The surface that the nanobody covered on the bacterial HicB family antitoxin combined an acidic patch, exposed strand and loop backbone, and hydrophobic side chains extending onto a helix.

Target sequence: MSDKYAYRVMWSEEDQEYVGLCAEFPSLSWLDKSQEAAFKGIRKLVAESIDDMKSHHETIPEPLSSKKFSGKFIVRVTPERHRELVLEAQENKVSLNRYVNDKLAGSGRRG

Starting nanobody: DVQLQASGGGSVQAGGSLRLSCVASQNIDNAFRLGWYRQVPGSQRERVALIQYESIKYAGSVEGRFTISRDNAKNSIYLQMNNLKPEDSAVYYCRAAYYDSYWGQGTQVTVSS

The two are predicted to dock like this:
């Protein structure tokens, strides 16, 4: 089960180490000094978390790779951003839905 | 939002001790990574100590002298600093990292020779 989870390893500038992450357990992460150690650490942490959840009869997260997705979801944005998206879609002569999809397919850079 | 209030800084002679405290406005139970960082003007903020679940790490420059701890009942994170050196002088920030990072406002530590 946990072998099918979406793990990743990223560099943390704040910690000057690698951080291991698991998409199905978004509250869990593990910092370590090498990519390999960060990966092993997050895998171990997830395994321990699963054992604890089983002992308390909690539901184990389903791997994202196994889930079915409809392609429909709801996101909340600020009223200002909503207005901007509507106006931009009109200027580009496309529906709001199509415009938002184009934006998602492009890159969203964050500072 | 989690608010973190850091305190306990001050001036001390080399060889002295200080204890920093950081109180959170919400639970800091086992789901968080908790840490202390320090910054000297003009430099990057550096990690001093980290509690990562049941694991504790220290920067090499403070290992053996500093001790990080937590008290979940008081929603508090501590940094006991012993055998202080002038190079430990900095603003110290506490951090609680989960999905988002929350930082305290900082507390100044000044160590005179």
């Amino acid at each position: 089960m946990s072998d099918k989870y979406a793990y990743r390893v990223m560099w943390s500038e704040e910690d000057q180490e690698y951080v291991g992450l698991c998409a199905e357990f978004p509250s869990l992460s593990w910092l370590d000094k090498s990519q390999e150690a960060a990966f092993k650490g997050i895998r171990k942490l997830v395994a321990e978390s699963i054992d604890d959840m089983k002992s308390h009869h909690e539901t184990i997260p389903e791997p994202l790779s196994s889930k079915k997705f409809s392609g429909k979801f709801i996101v909340r944005v600020t009223p200002e951003r909503h207005r901007e998206l509507v106006l931009e879609a009109q200027e580009n002569k496309v529906s709001l839905n199509r415009y938002v999809n184009d934006k998602l397919a492009g890159s969203g850079r964050r500072g | 939002d989690v608010q973190l209030q850091a305190s306990g800084g001050g001036s001390v002679q080399a060889g002295g001790s200080l204890r920093l405290s950081c109180v959170a406005s919400q639970n800091i139970d086992n789901a968080f990574r908790l840490g202390w960082y320090r910054q000297v003007p003009g430099s990057q903020r550096e990690r001093v100590a980290l509690i990562q679940y049941e694991s504790i790490k220290y920067a090499g420059s403070v290992e053996g002298r500093f001790t990080i701890s937590r008290d979940n009942a008081k929603n508090s994170i501590y940094l006991q600093m012993n055998n202080l050196k002038p190079e430990d002088s900095a603003v110290y920030y506490c951090r609680a990292a989960y999905y988002d990072s929350y930082w305290g406002q900082g507390t100044q530590v000044t160590v005179s020779s």

All structures and binding effects described here were computed and would need confirmation by experiment. Numbering runs sequentially along each chain, without an antibody scheme, and residues belong to the binder unless assigned to the target. Initially, Arg47, Lys57 and Arg95 paired with target carboxylates, while Gln52, Tyr53 and Ser55 lay against target Trp30.

The first candidate combined Arg33Tyr, Tyr53Glu, Ser55Gly and Tyr98Lys and was predicted to bind far worse than the start. It could not be placed reliably, but Glu53 may have put a charge where tyrosine had covered hydrophobic target Leu28, Trp30 and Leu45.

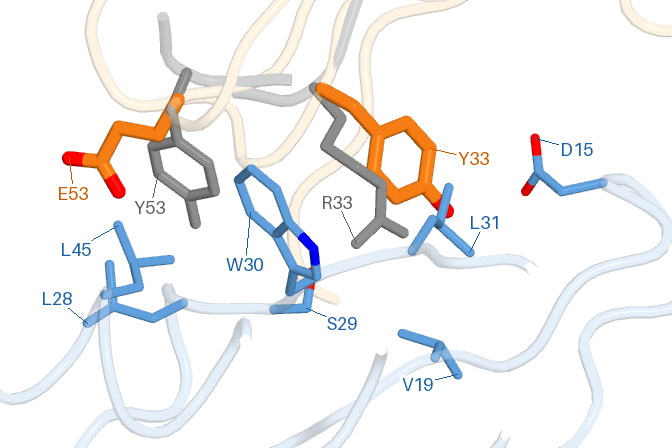
Arg33Tyr and Tyr53Glu overlaid on the earlier pose, with old side chains gray, new ones orange and target residues, including Ser29 and Trp30, blue. In every panel, a dashed line is a polar contact in that particular model; the discussion ignores those that don't recur across predictions.

With Leu50Ile, Tyr53Arg, Lys57Asp and Arg95Ser, predicted affinity was lower. The pose was uncertain, although losing the salt bridges from Lys57 to target Glu17 and Asp32, and from Arg95 to target Glu14 and Asp15, was a plausible cost.

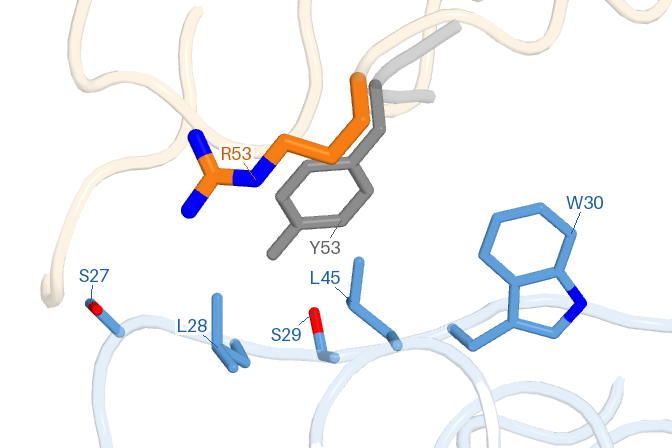
Tyr53Arg overlaid on the earlier pose near target Leu28, Trp30 and Leu45.

Arg33Asn, Gln52Ile, Arg95Tyr and Tyr98Leu made binding far less likely, by the model. No dependable complex emerged. Tyrosine lacked the charge of Arg95, and an isoleucine side chain could not replace the hydrogen bond from Gln52 to the backbone of target Leu31.

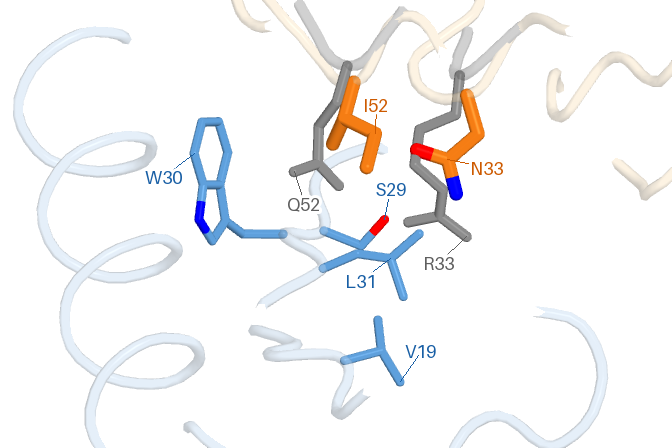
Arg33Asn and Gln52Ile overlaid on the earlier pose beside target Ser29, Trp30 and Leu31.

The candidate carrying Phe32Thr, Arg33Leu, Tyr98Gly and Tyr99Arg was predicted to bind far better and became the running best. In CDR3, the tyrosines had rested on target Ser27 and Pro26. Now Gly98 lightly brushed that loop, Arg99 formed a backbone-to-backbone hydrogen bond with target Pro26, and the Ala97 backbone bonded to target Ser29. In CDR1, Leu33 kept arginine's packing on target Leu31 without its hydrogen bond, while Tyr53 in CDR2 retained only target Leu45. Removing bulk may have let the backbones meet, although no single change could be credited.

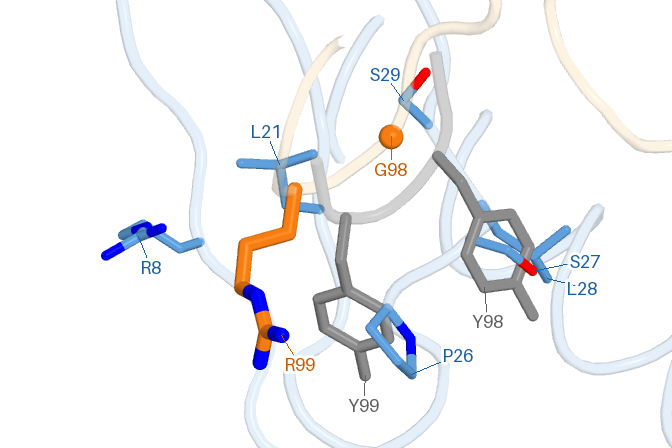
Tyr99Arg and Tyr98Gly near target Pro26 to Ser29, with the old binder overlaid on the new pose.

On this new background, Ala31Phe with Leu33Gln was computed to be unfavorable. Phe31 lost alanine's light contact with the target helix. Gln33 exchanged packing on target Leu31 for hydrogen bonds to target Ser29, which lost its bond to Ala97, so the added polar contacts were apparently a poor trade.

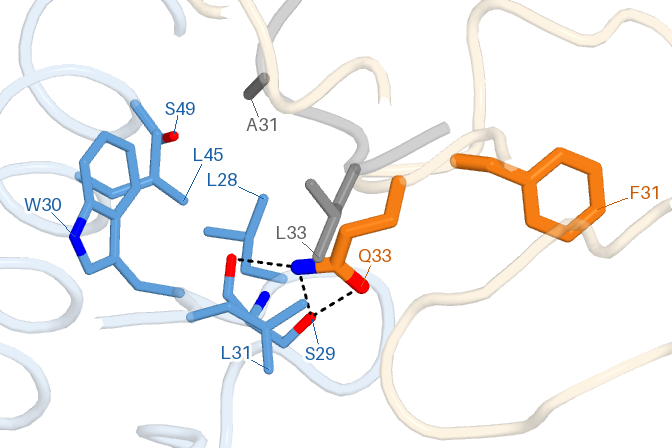
Leu33Gln and Ala31Phe with target Ser29, Leu31 and Leu45.

Predicted affinity was much lower after Leu50Phe, Tyr53Gly, Lys57Asp and Arg99Lys. The model settled on no clear arrangement, but the charge reversal at position 57 may have turned a salt bridge with target Glu17 into repulsion.

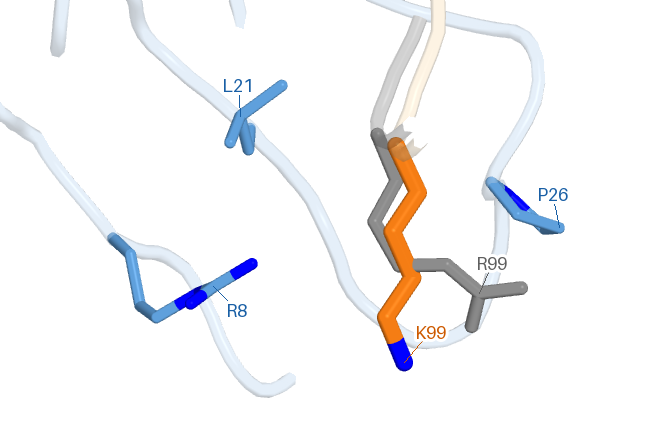
Arg99Lys beside target Arg8, Leu21 and Pro26.

Gln52Leu, Ala97Glu, Gly98His and Arg99Phe were together predicted to be severely damaging. Their contacts could not be assigned. They replaced residues hydrogen-bonded to target Ser29 and Pro26, and histidine may have crowded the loop that glycine had skimmed.

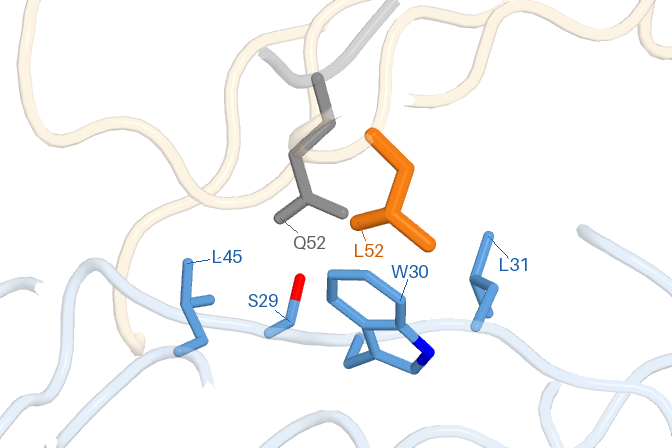
Gln52Leu overlaid on the earlier pose near target Ser29 and Trp30.

Tyr53Gly with Ala97Arg was computed to be favorable, and both changes entered the running best. Arg97 kept the backbone bond to target Ser29, packed against target Val19 and formed a salt bridge with target Asp15, which Arg47 released. Its long, positively tipped side chain seemed suited to a hydrophobic spot bordering an acid. Gly53 largely gave up target Leu45, but Ala31 now packed there, and Thr32 bonded to the backbone of target Ser27. Neither change was tested alone.

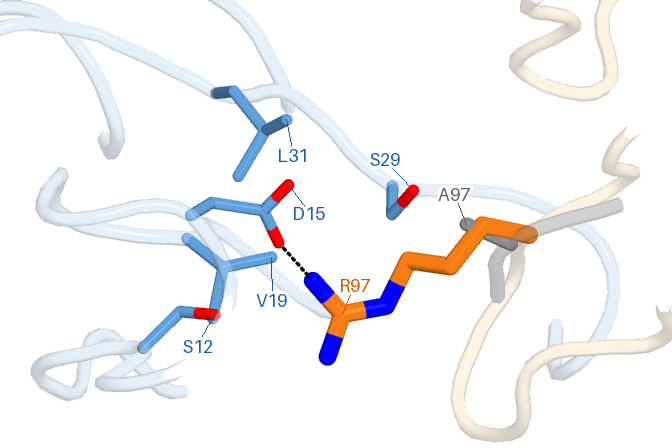
Ala97Arg with target Asp15, Val19 and Ser29.

Adding Gly98Phe and Arg99Tyr gave a candidate predicted to bind far worse. Phe98 only grazed the target, and Tyr99 lay against target Pro26 without the former backbone bond. Arg97 lost its bonds to target Asp15 and Ser29, suggesting that the added bulk displaced CDR3.

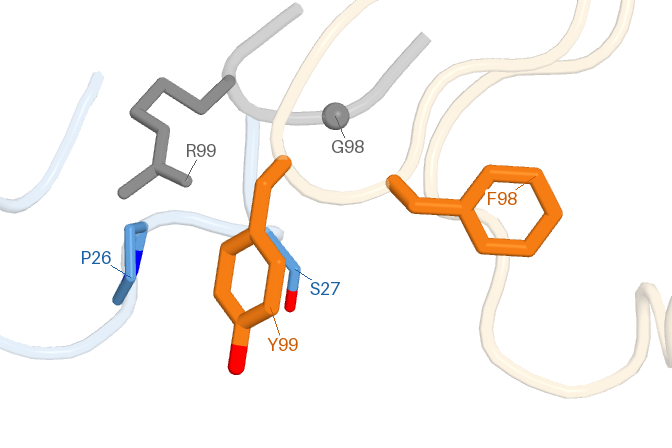
Arg99Tyr and Gly98Phe near target Pro26 and Ser27, with the old binder overlaid on the new pose.

Asp29Arg, Ala31Trp, Lys57Asp and Gly98Ser lowered predicted affinity sharply. Arg29 gained salt bridges to target Asp52 and Glu58, and Ser98 bonded to the backbone of target Pro26. However, Trp31 sat on target Ser27 instead of Leu45, and Thr32 and Arg99 lost their bonds to the target backbone, which apparently mattered more.

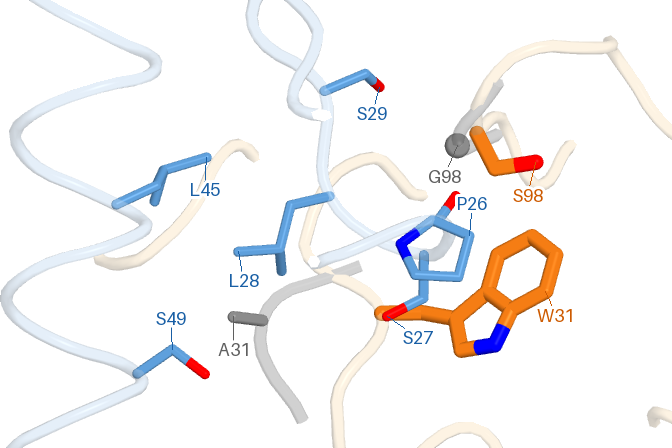
Gly98Ser and Ala31Trp with target Pro26, Ser27 and Leu45.

The combination of Leu33Asp, Arg97Glu, Gly98Phe and Arg99Tyr was computed to be strongly unfavorable. Its placement was unreliable, but acids would plausibly suit neither target Leu31, where Leu33 had packed, nor target Asp15, the partner of Arg97.

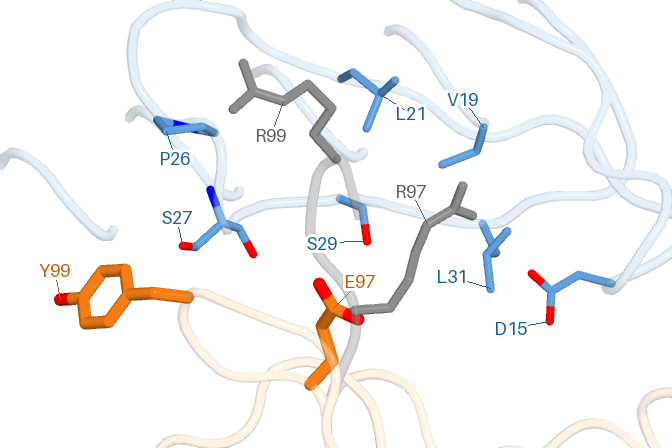
Arg97Glu and Arg99Tyr with target Asp15, Val19 and Pro26.

A candidate with Thr32Leu and Gly98Lys was much less likely to bind, by the model. The geometry remained unresolved. Leucine had no hydroxyl to offer the backbone of target Ser27, and lysine probably needed more room than glycine had occupied.

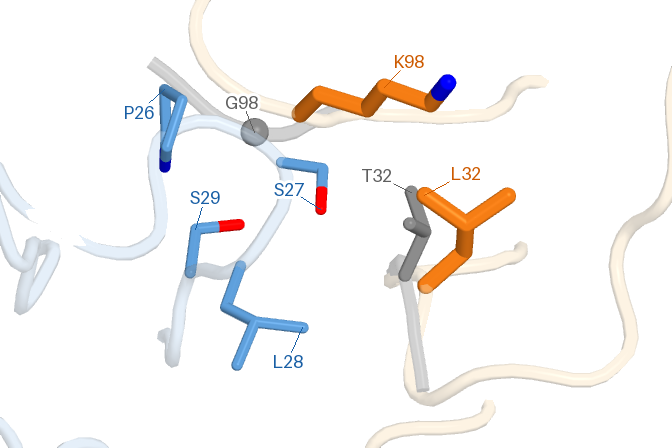
Gly98Lys and Thr32Leu along target Pro26 to Ser29.

For Thr32Ile, Gln52Leu, Gly53Tyr and Ser101Tyr, predicted affinity was far lower. No trustworthy structure resulted, although nonpolar side chains at positions 32 and 52 may have forfeited the hydrogen bonds to the backbone of target Ser27 and Leu31.

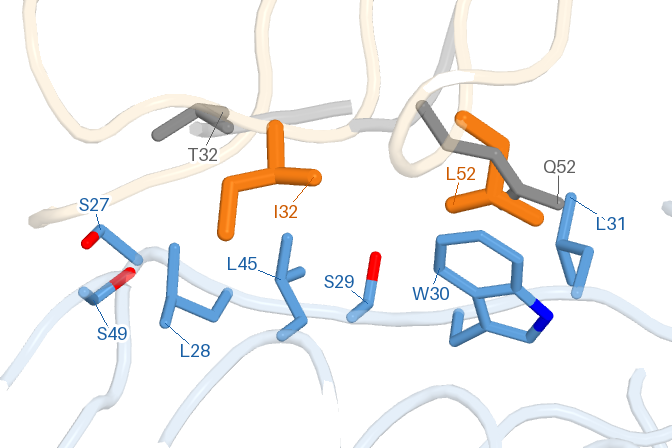
Gln52Leu and Thr32Ile overlaid on the earlier pose near target Ser27, Trp30 and Leu31.

Leu33His with Arg99Tyr was predicted to be highly damaging. His33 still packed on target Leu31 and added a bond to target Ser29, while Tyr99 kept the backbone bond and spread over target Leu21, Cys22, Ala23 and Pro26. Thr32 lost its bond to target Ser27, but the contacts did not explain so large a decline.

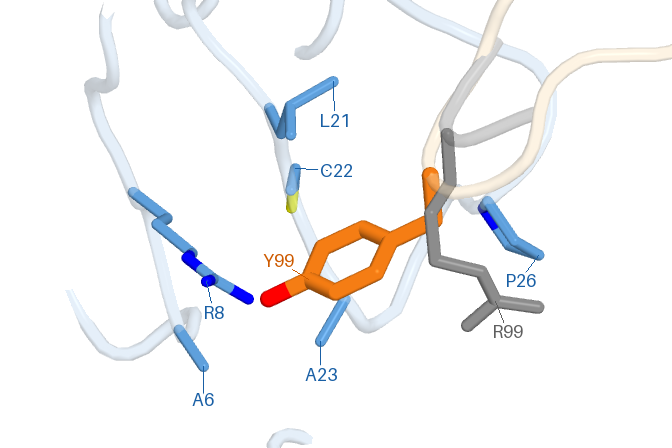
Arg99Tyr with target Leu21, Cys22, Ala23 and Pro26.

Binding was predicted to be far worse with Leu33Arg and Arg97Leu. The binder's position was uncertain, but Leu97 could not keep the salt bridge to target Asp15, and Arg33 returned a charge to the residue that had covered target Leu31.

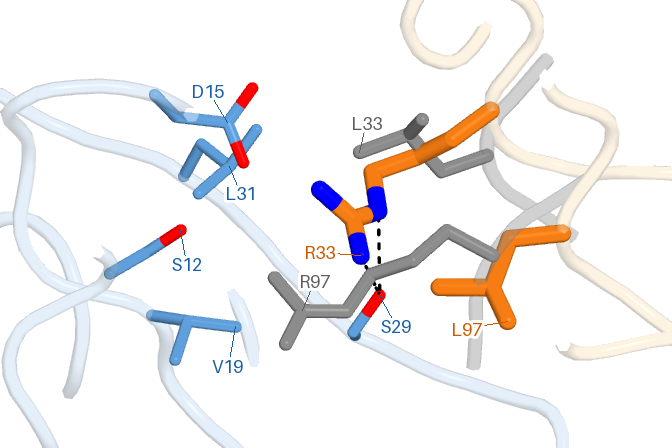
Arg97Leu and Leu33Arg with target Asp15, Val19 and Leu31.

Thr32Tyr with Gly53Tyr was computed to be unfavorable. Tyr32 leaned on target Ser27 instead of hydrogen-bonding to it, Tyr53 took over target Leu45 from Ala31, and Arg97 lost its salt bridge. The new packing apparently failed to repay those losses.

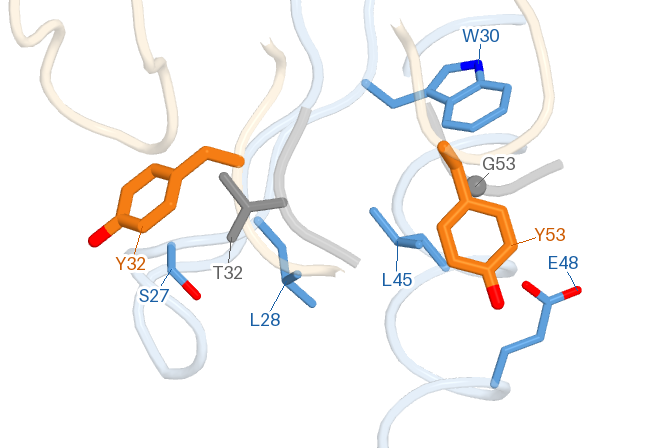
Gly53Tyr and Thr32Tyr with target Ser27, Trp30 and Leu45.

The best design overall carried Phe32Thr, Arg33Leu, Tyr53Gly, Ala97Arg, Tyr98Gly and Tyr99Arg. It was predicted to bind far better than the start, with a confidently modelled interface.

Final nanobody: DVQLQASGGGSVQAGGSLRLSCVASQNIDNATLLGWYRQVPGSQRERVALIQGESIKYAGSVEGRFTISRDNAKNSIYLQMNNLKPEDSAVYYCRARGRDSYWGQGTQVTVSS

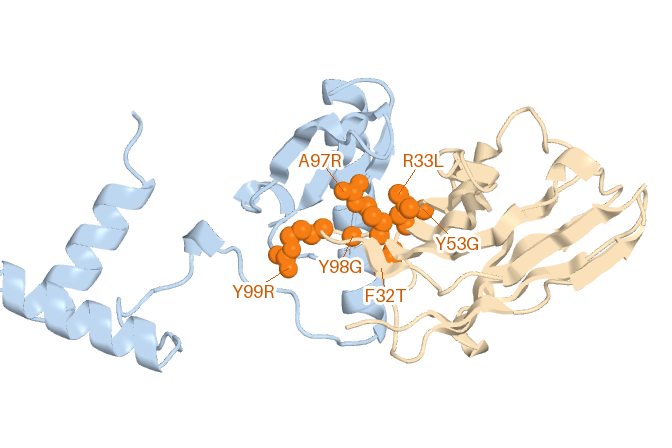
The whole final complex, with the target pale blue, the binder pale orange and side chains that differ from the start as orange spheres.

The predictions favored a binder that hydrogen-bonded to the target's exposed backbone through Thr32, Gln52 and the main chain of residue 99, with glycine at 98 apparently allowing a close approach. They favored arginines at 47, 95 and 97 facing target Glu17, Glu14 and Asp15, and modest hydrophobic side chains at 31 and 33 against target Leu45 and Leu31, with Gln52 and Ser55 covering target Trp30. Because changes always came in groups, these preferences remained inferences. The predictions disfavored combinations that put bulk at 31 or 32, any tested side chain at 98, or a polar residue at 33, and those that removed positive charge opposite the acidic patch.